# Fitting a minibinder to a helical surface of a cytoplasmic protein

The site on this cytoplasmic protein poses a problem of mixed chemistry. Its helices expose isoleucine, valine, methionine, leucine and phenylalanine among lysines, glutamates and amides. A binder has to cover the greasy side chains while leaving their polar neighbors either water or a suitable partner.

Target sequence: MNKQQYNTIMWKIEQEKEQILKEIHELTEEKRSIEKKKEYDRYVVTSRSMLKTGMHVSAGMLSSHTFSPERMEEWNRKIEKINSFIQKNENLLEQMKEKERVIENMFQENTRLFLKQEEQREEKQLLDLKMCMNG

Starting binder, 76 residues: SPEGERKLGLYSFLGDLLDSLLKQEPQPPGERARIKAAAKEAASKYTVTEPERKHADQLVDIVADTGQDLRAEAAQ

At the start, binder helix 1 runs past the target's N-terminus and its M106 to F114 stretch, while helix 3 meets target residues that include I9, K99 and V102. The structures are predictions, and every verdict on binding comes from scoring their interfaces, not from experiment. Each trial makes one substitution in the best binder so far, called the reference.

## 1. G15Q

G15, in binder helix 1, only grazes target M1 and Q5. Replacing it with glutamine is predicted to be strongly deleterious. The variant has no reliable pose, so its contacts cannot be read, but the helix may lie too close to the target here to admit a long side chain.

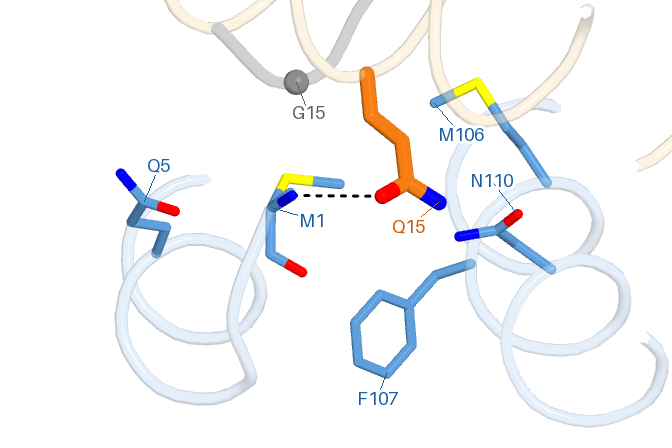
G15Q with target M1, Q5, M106, F107 and N110, showing the old side chain in gray, the new one in orange and target residues in blue. Here and below, any dashes link polar atoms that lie close in one sampled model; only those that persist from model to model count as bonds in the text.

## 2. G15A

Alanine adds just a methyl group to the glycine beside target M1 and Q5. This variant is expected to be a much weaker binder, and it cannot be placed with confidence. Alanine normally suits a helix better than glycine, so crowding seems likelier than a folding problem.

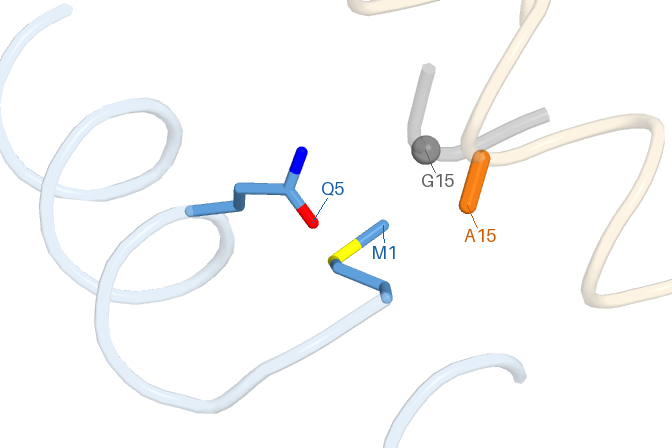
G15A with target M1 and Q5.

## 3. K54E

K54E reverses a charge in binder helix 3, at a position with no steady target contact. The substitution is predicted to be neutral, and the reference stands. Glutamate finds no lasting partner either. Some packing is traded elsewhere, but a side chain this far from the target probably has little influence.

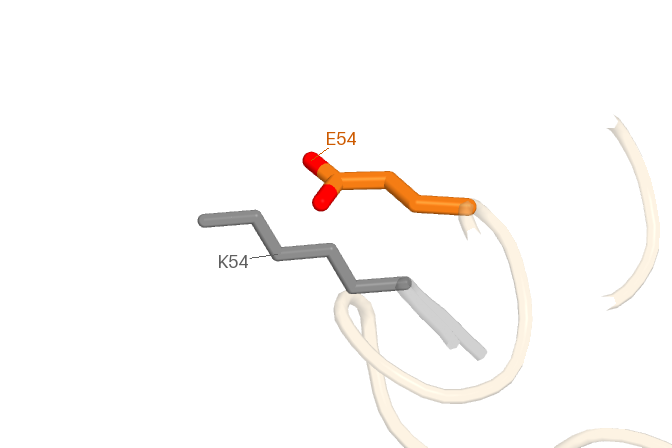
K54E, with no target residue near enough to draw.

## 4. G15N

A short amide now replaces the glycine that skims target M1 and Q5. The result is inferior by the score. N15 hydrogen-bonds to the backbone of target M106 and packs against M106 and N110, but the pose shifts: binder K7 leaves target L113, and L8 leaves N110 and F114. Making room for asparagine apparently costs more than its contacts return.

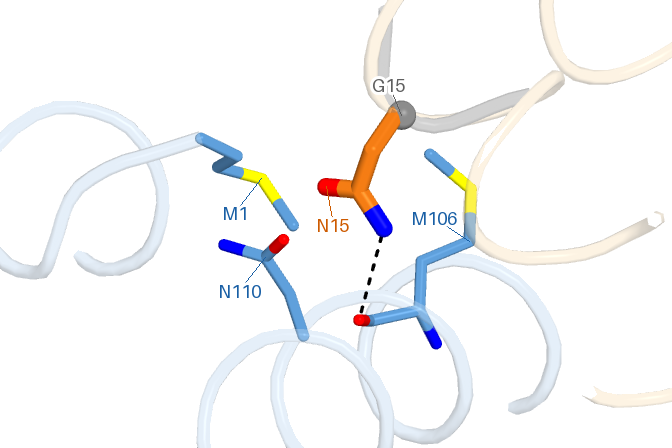
G15N with target M1, M106 and N110, the old binder superposed on the new pose.

## 5. L59E

L59, in binder helix 3, lightly brushes target V102. With glutamate here, the design is expected to be a far weaker binder. No dependable pose emerges. So slight a contact hardly explains the loss; the leucine may also support the binder's own helical packing, a job that a carboxylate does poorly.

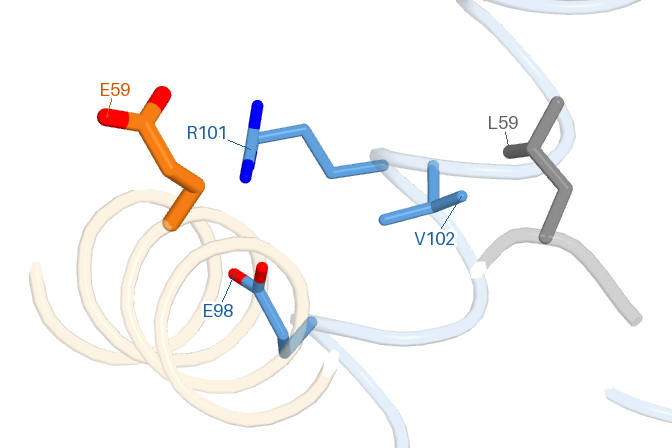
L59E with target E98, R101 and V102, the variant superposed on the earlier pose.

## 6. L59P

Proline takes the place of the same leucine at the edge of target V102. It is predicted to be highly deleterious, leaving the binder's placement uncertain. Proline removes much of the hydrophobic bulk and cannot donate a backbone hydrogen bond, so it may disturb both helix 3 and its packing.

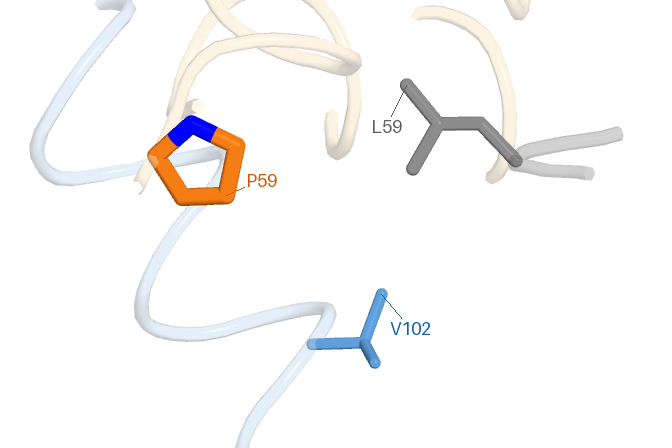
L59P with target V102, the variant superposed on the earlier pose.

## 7. G15T

Threonine puts a branched side chain where glycine makes glancing contact with target M1 and Q5. By the score, the variant is far inferior. It yields no trustworthy pose, consistent with a lack of space right beside the backbone.

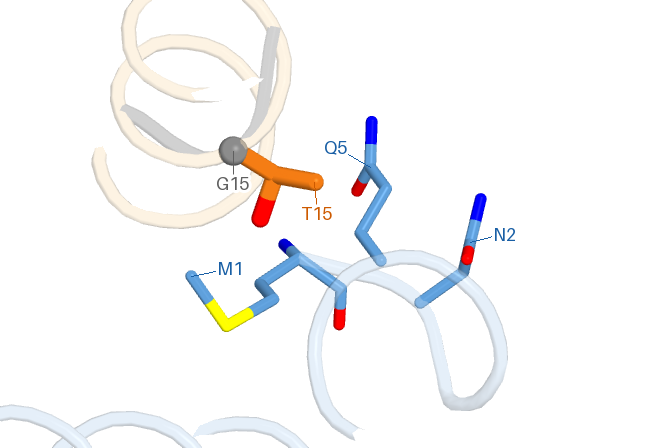
G15T with target M1, N2 and Q5, the variant superposed on the earlier pose.

## 8. D16N

D16, in binder helix 1, hydrogen-bonds to target Q5, and asparagine keeps its shape while removing its charge. The variant is expected to be a stronger binder and becomes the reference. N16 retains the hydrogen bond, while binder D19 stops packing on Q5. No added contact explains the gain, though a neutral amide may be cheaper to shield from water than a carboxylate.

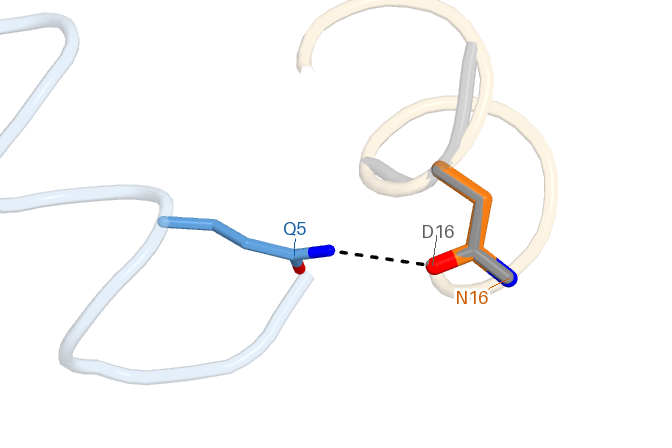
D16N with target Q5.

## 9. L8Y

Binder L8 packs against target N110, L113 and F114. Enlarging it to tyrosine is predicted to be strongly deleterious. Y8 still reaches N110 and F114 but loses L113, which binder Y11 picks up. Farther away, the bond from binder N16 to target Q5 disappears, as does packing by L22 and L70. The rigid ring seems to fit this patch poorly enough to unsettle distant contacts.

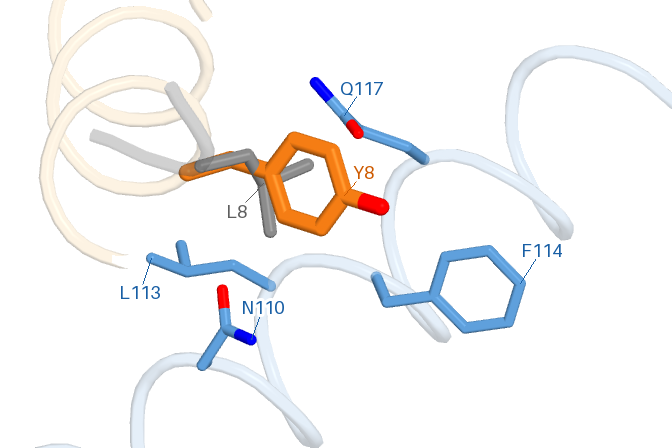
L8Y with target N110, L113, F114 and Q117.

## 10. L59G

In the current reference, L59 lies just within reach of target V102 and M106. Trimming it to glycine gives a design that is much inferior by the score. Its pose is unresolved. Glutamate, proline and glycine all give up leucine's hydrophobic bulk and favor a helix less, which suggests a structural role for L59.

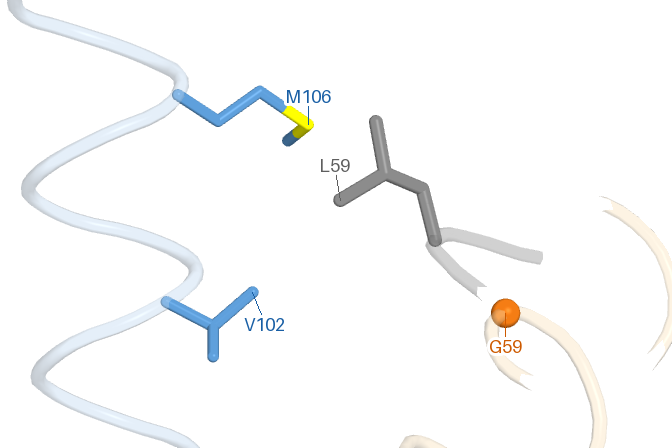
L59G with target V102 and M106, the variant superposed on the earlier pose.

## 11. G15P

The backbone of G15 now hydrogen-bonds to target Q5. With proline at this position, a much weaker binder is expected. P15 packs on target M106 and N110 instead, and binder D19 bonds to Q5. However, Y11 loses its backbone bond to target M1, K7 leaves L113 and L8 leaves F114. The ring probably both crowds the interface and strains helix 1.

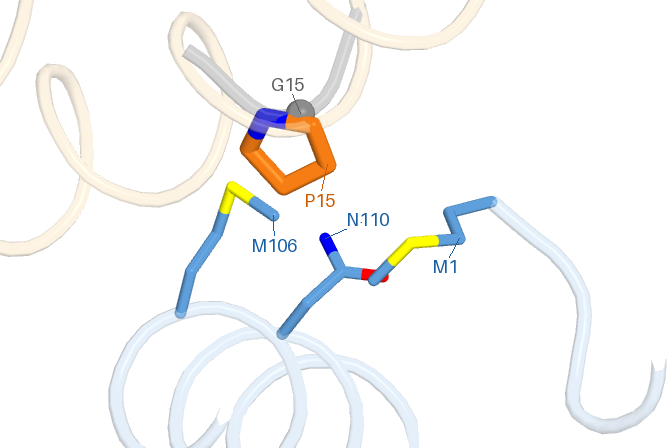
G15P with target M1, M106 and N110, the old binder superposed on the new pose.

## 12. G15Y

Tyrosine brings an aromatic ring to the glycine whose backbone bonds to target Q5. The substitution is predicted to be severely deleterious. Y15 packs on target M1, M106 and F107 and hydrogen-bonds to the backbone of I103 and F107. Yet the bonds from binder Y11 to M1 and from N16 to Q5 are lost. The new contacts seem to come at the expense of a close approach to the target's N-terminus.

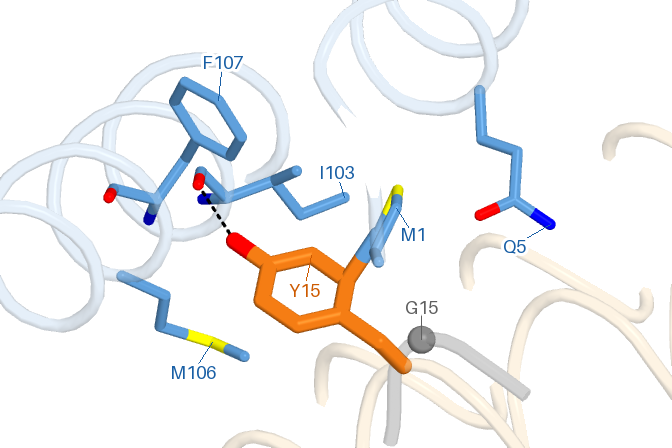
G15Y with target M1, Q5, I103, M106 and F107.

## 13. G15Q

Glutamine is now tested alongside D16N, replacing a glycine that makes a backbone bond to target Q5. The variant is far inferior by the score and has no credible pose. The neighboring asparagine evidently does not relieve the apparent crowding.

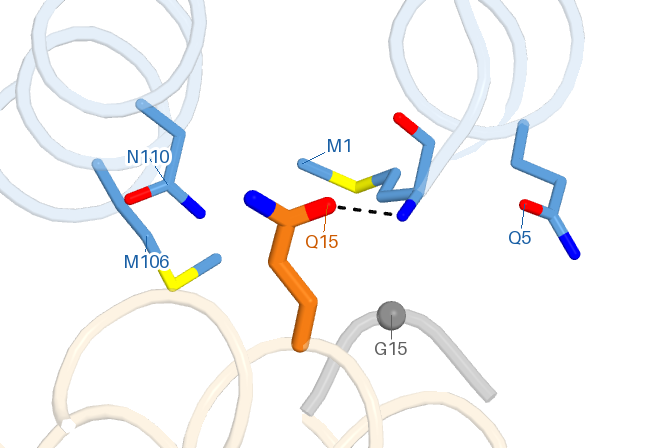
G15Q with target M1, Q5, M106 and N110.

## 14. S12W

S12, in binder helix 1, makes only marginal contact with target M1. Tryptophan here is predicted to be beneficial, and it joins D16N in the reference. W12 itself still only skims M1, but the pose shifts. Binder K7 now packs and forms a salt bridge with target E109, and Y11 hydrogen-bonds to that glutamate. In exchange, binder L14 leaves M106, N16 leaves Q5 and L22 leaves K12. The benefit is probably indirect, arising from how the helix is seated.

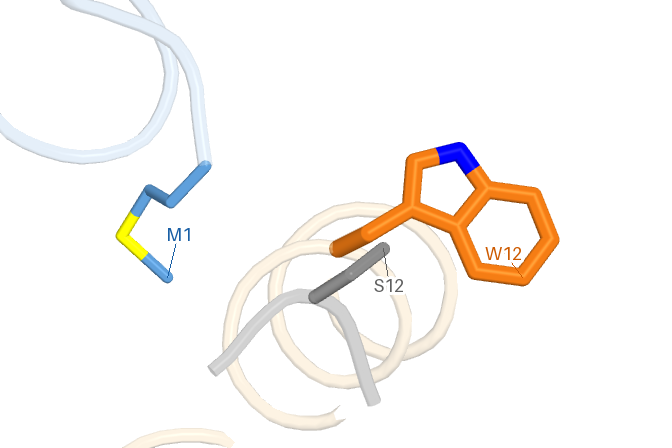
S12W with target M1.

## 15. Q58F

Q58, in binder helix 3, packs on target V102. With phenylalanine, the design is expected to be neither a stronger nor a weaker binder, so glutamine stays. F58 packs on the same valine while binder I62 loses it. One hydrophobic contact may simply be replacing another.

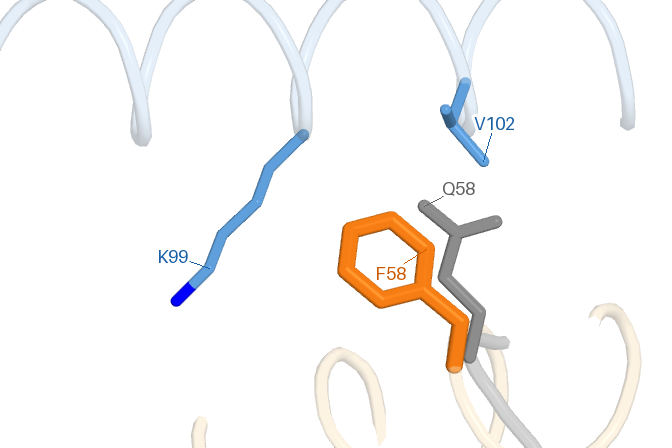
Q58F with target K99 and V102.

## 16. Q58R

Arginine puts a positive charge in place of the glutamine resting on target V102. The outcome is far inferior by the score. R58 turns from the valine to form a salt bridge with target E98, and binder L18 loses target T8. An exposed ion pair may be poor payment for the V102 packing that glutamine and phenylalanine both supply, though the size of the loss is hard to explain.

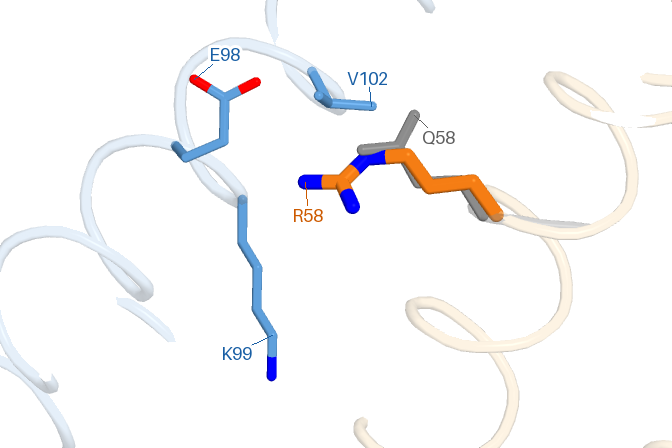
Q58R with target E98, K99 and V102.

## 17. D19E

Binder D19 hydrogen-bonds to target Q5 in this reference, and glutamate extends it by one methylene. A weaker binder is expected. E19 keeps the bond, but the pose moves. Some earlier contacts return, including binder N16 with Q5, while K7's packing and Y11's hydrogen bond with target E109 are lost. The longer side chain appears to undo part of the seating that came with S12W.

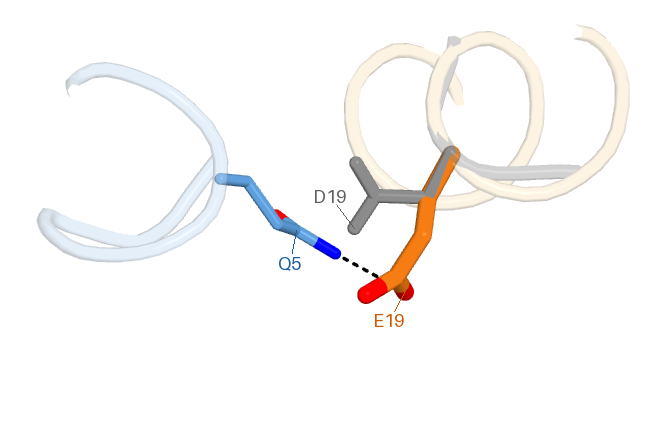
D19E with target Q5, the old binder superposed on the new pose.

## 18. Y11F

Binder Y11 packs on target M106, E109 and N110, hydrogen-bonds to E109, and makes a backbone-to-backbone bond with M1. Removing its hydroxyl is predicted to be neutral, and tyrosine is retained. F11 preserves the packing and the backbone bond, although the E109 hydrogen bond goes, along with K7's packing on that residue. The ring and backbone therefore seem to matter more than the hydroxyl.

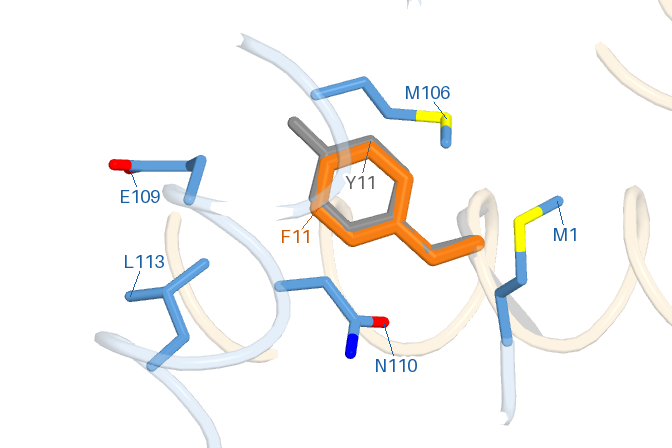
Y11F with target M1, M106, E109, N110 and L113.

## 19. L14S

Binder L14 now has only a fringe contact with target M1. The serine variant is about level by the score, leaving the reference unchanged. S14 grazes M1 just as lightly, suggesting that this position contributes little in the present pose.

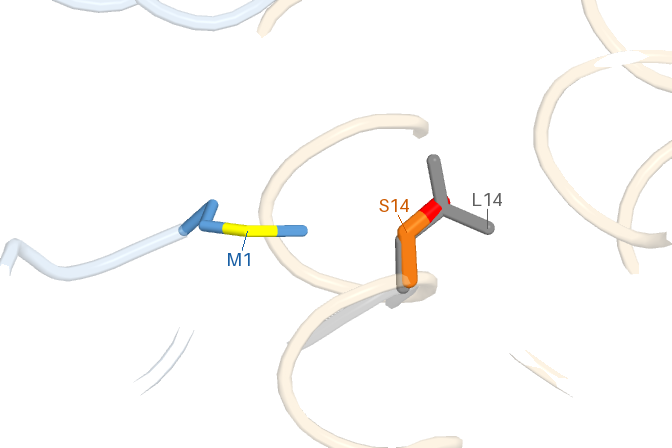
L14S with target M1.

## What this target wants from a binder

The best design carries S12W and D16N. It is expected to be a much stronger binder than the starting design, and its interface is predicted with confidence.

Final binder: SPEGERKLGLYWFLGNLLDSLLKQEPQPPGERARIKAAAKEAASKYTVTEPERKHADQLVDIVADTGQDLRAEAAQ

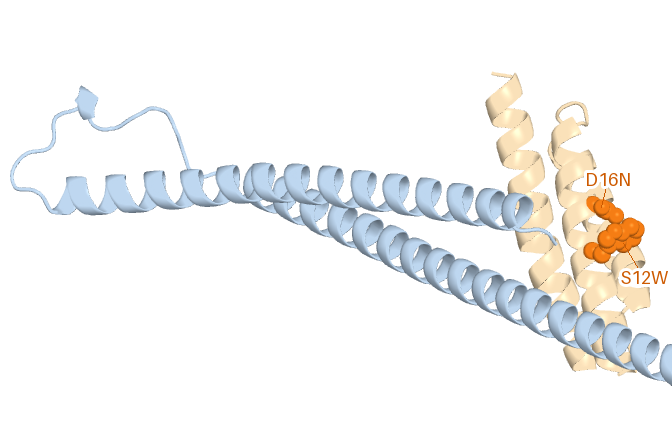
The final complex, with the target in pale blue, the binder in pale orange and the side chains that differ from the start as orange spheres.

The predictions favor a helix 1 that lies close against the target, with glycine at binder position 15 bonding through its backbone to target Q5. They prefer leucine to tyrosine at position 8, against target L113, F114 and Q117, and accept either tyrosine or phenylalanine at 11, over target M106, E109 and N110. A short aspartate at 19 suits Q5. Tryptophan at 12 and neutral asparagine at 16 are favored, although neither makes a substantial target contact in the final model.

On helix 3, the predictions favor leucine at 59, next to target M106, and an uncharged side chain at 58 that packs on target V102. Binder L18, I62, T66 and L70 supply further packing, while K7 and E73 form salt bridges with target E109 and K12, respectively; none of these positions is tested by substitution. Binder positions 14 and 54 tolerate the changes tried.

The predictions argue against adding a side chain at 15, giving up the leucine at 59, lengthening the acid at 19 or placing arginine at 58. On this surface, a new contact appears worthwhile only if the rest of the binder stays well seated.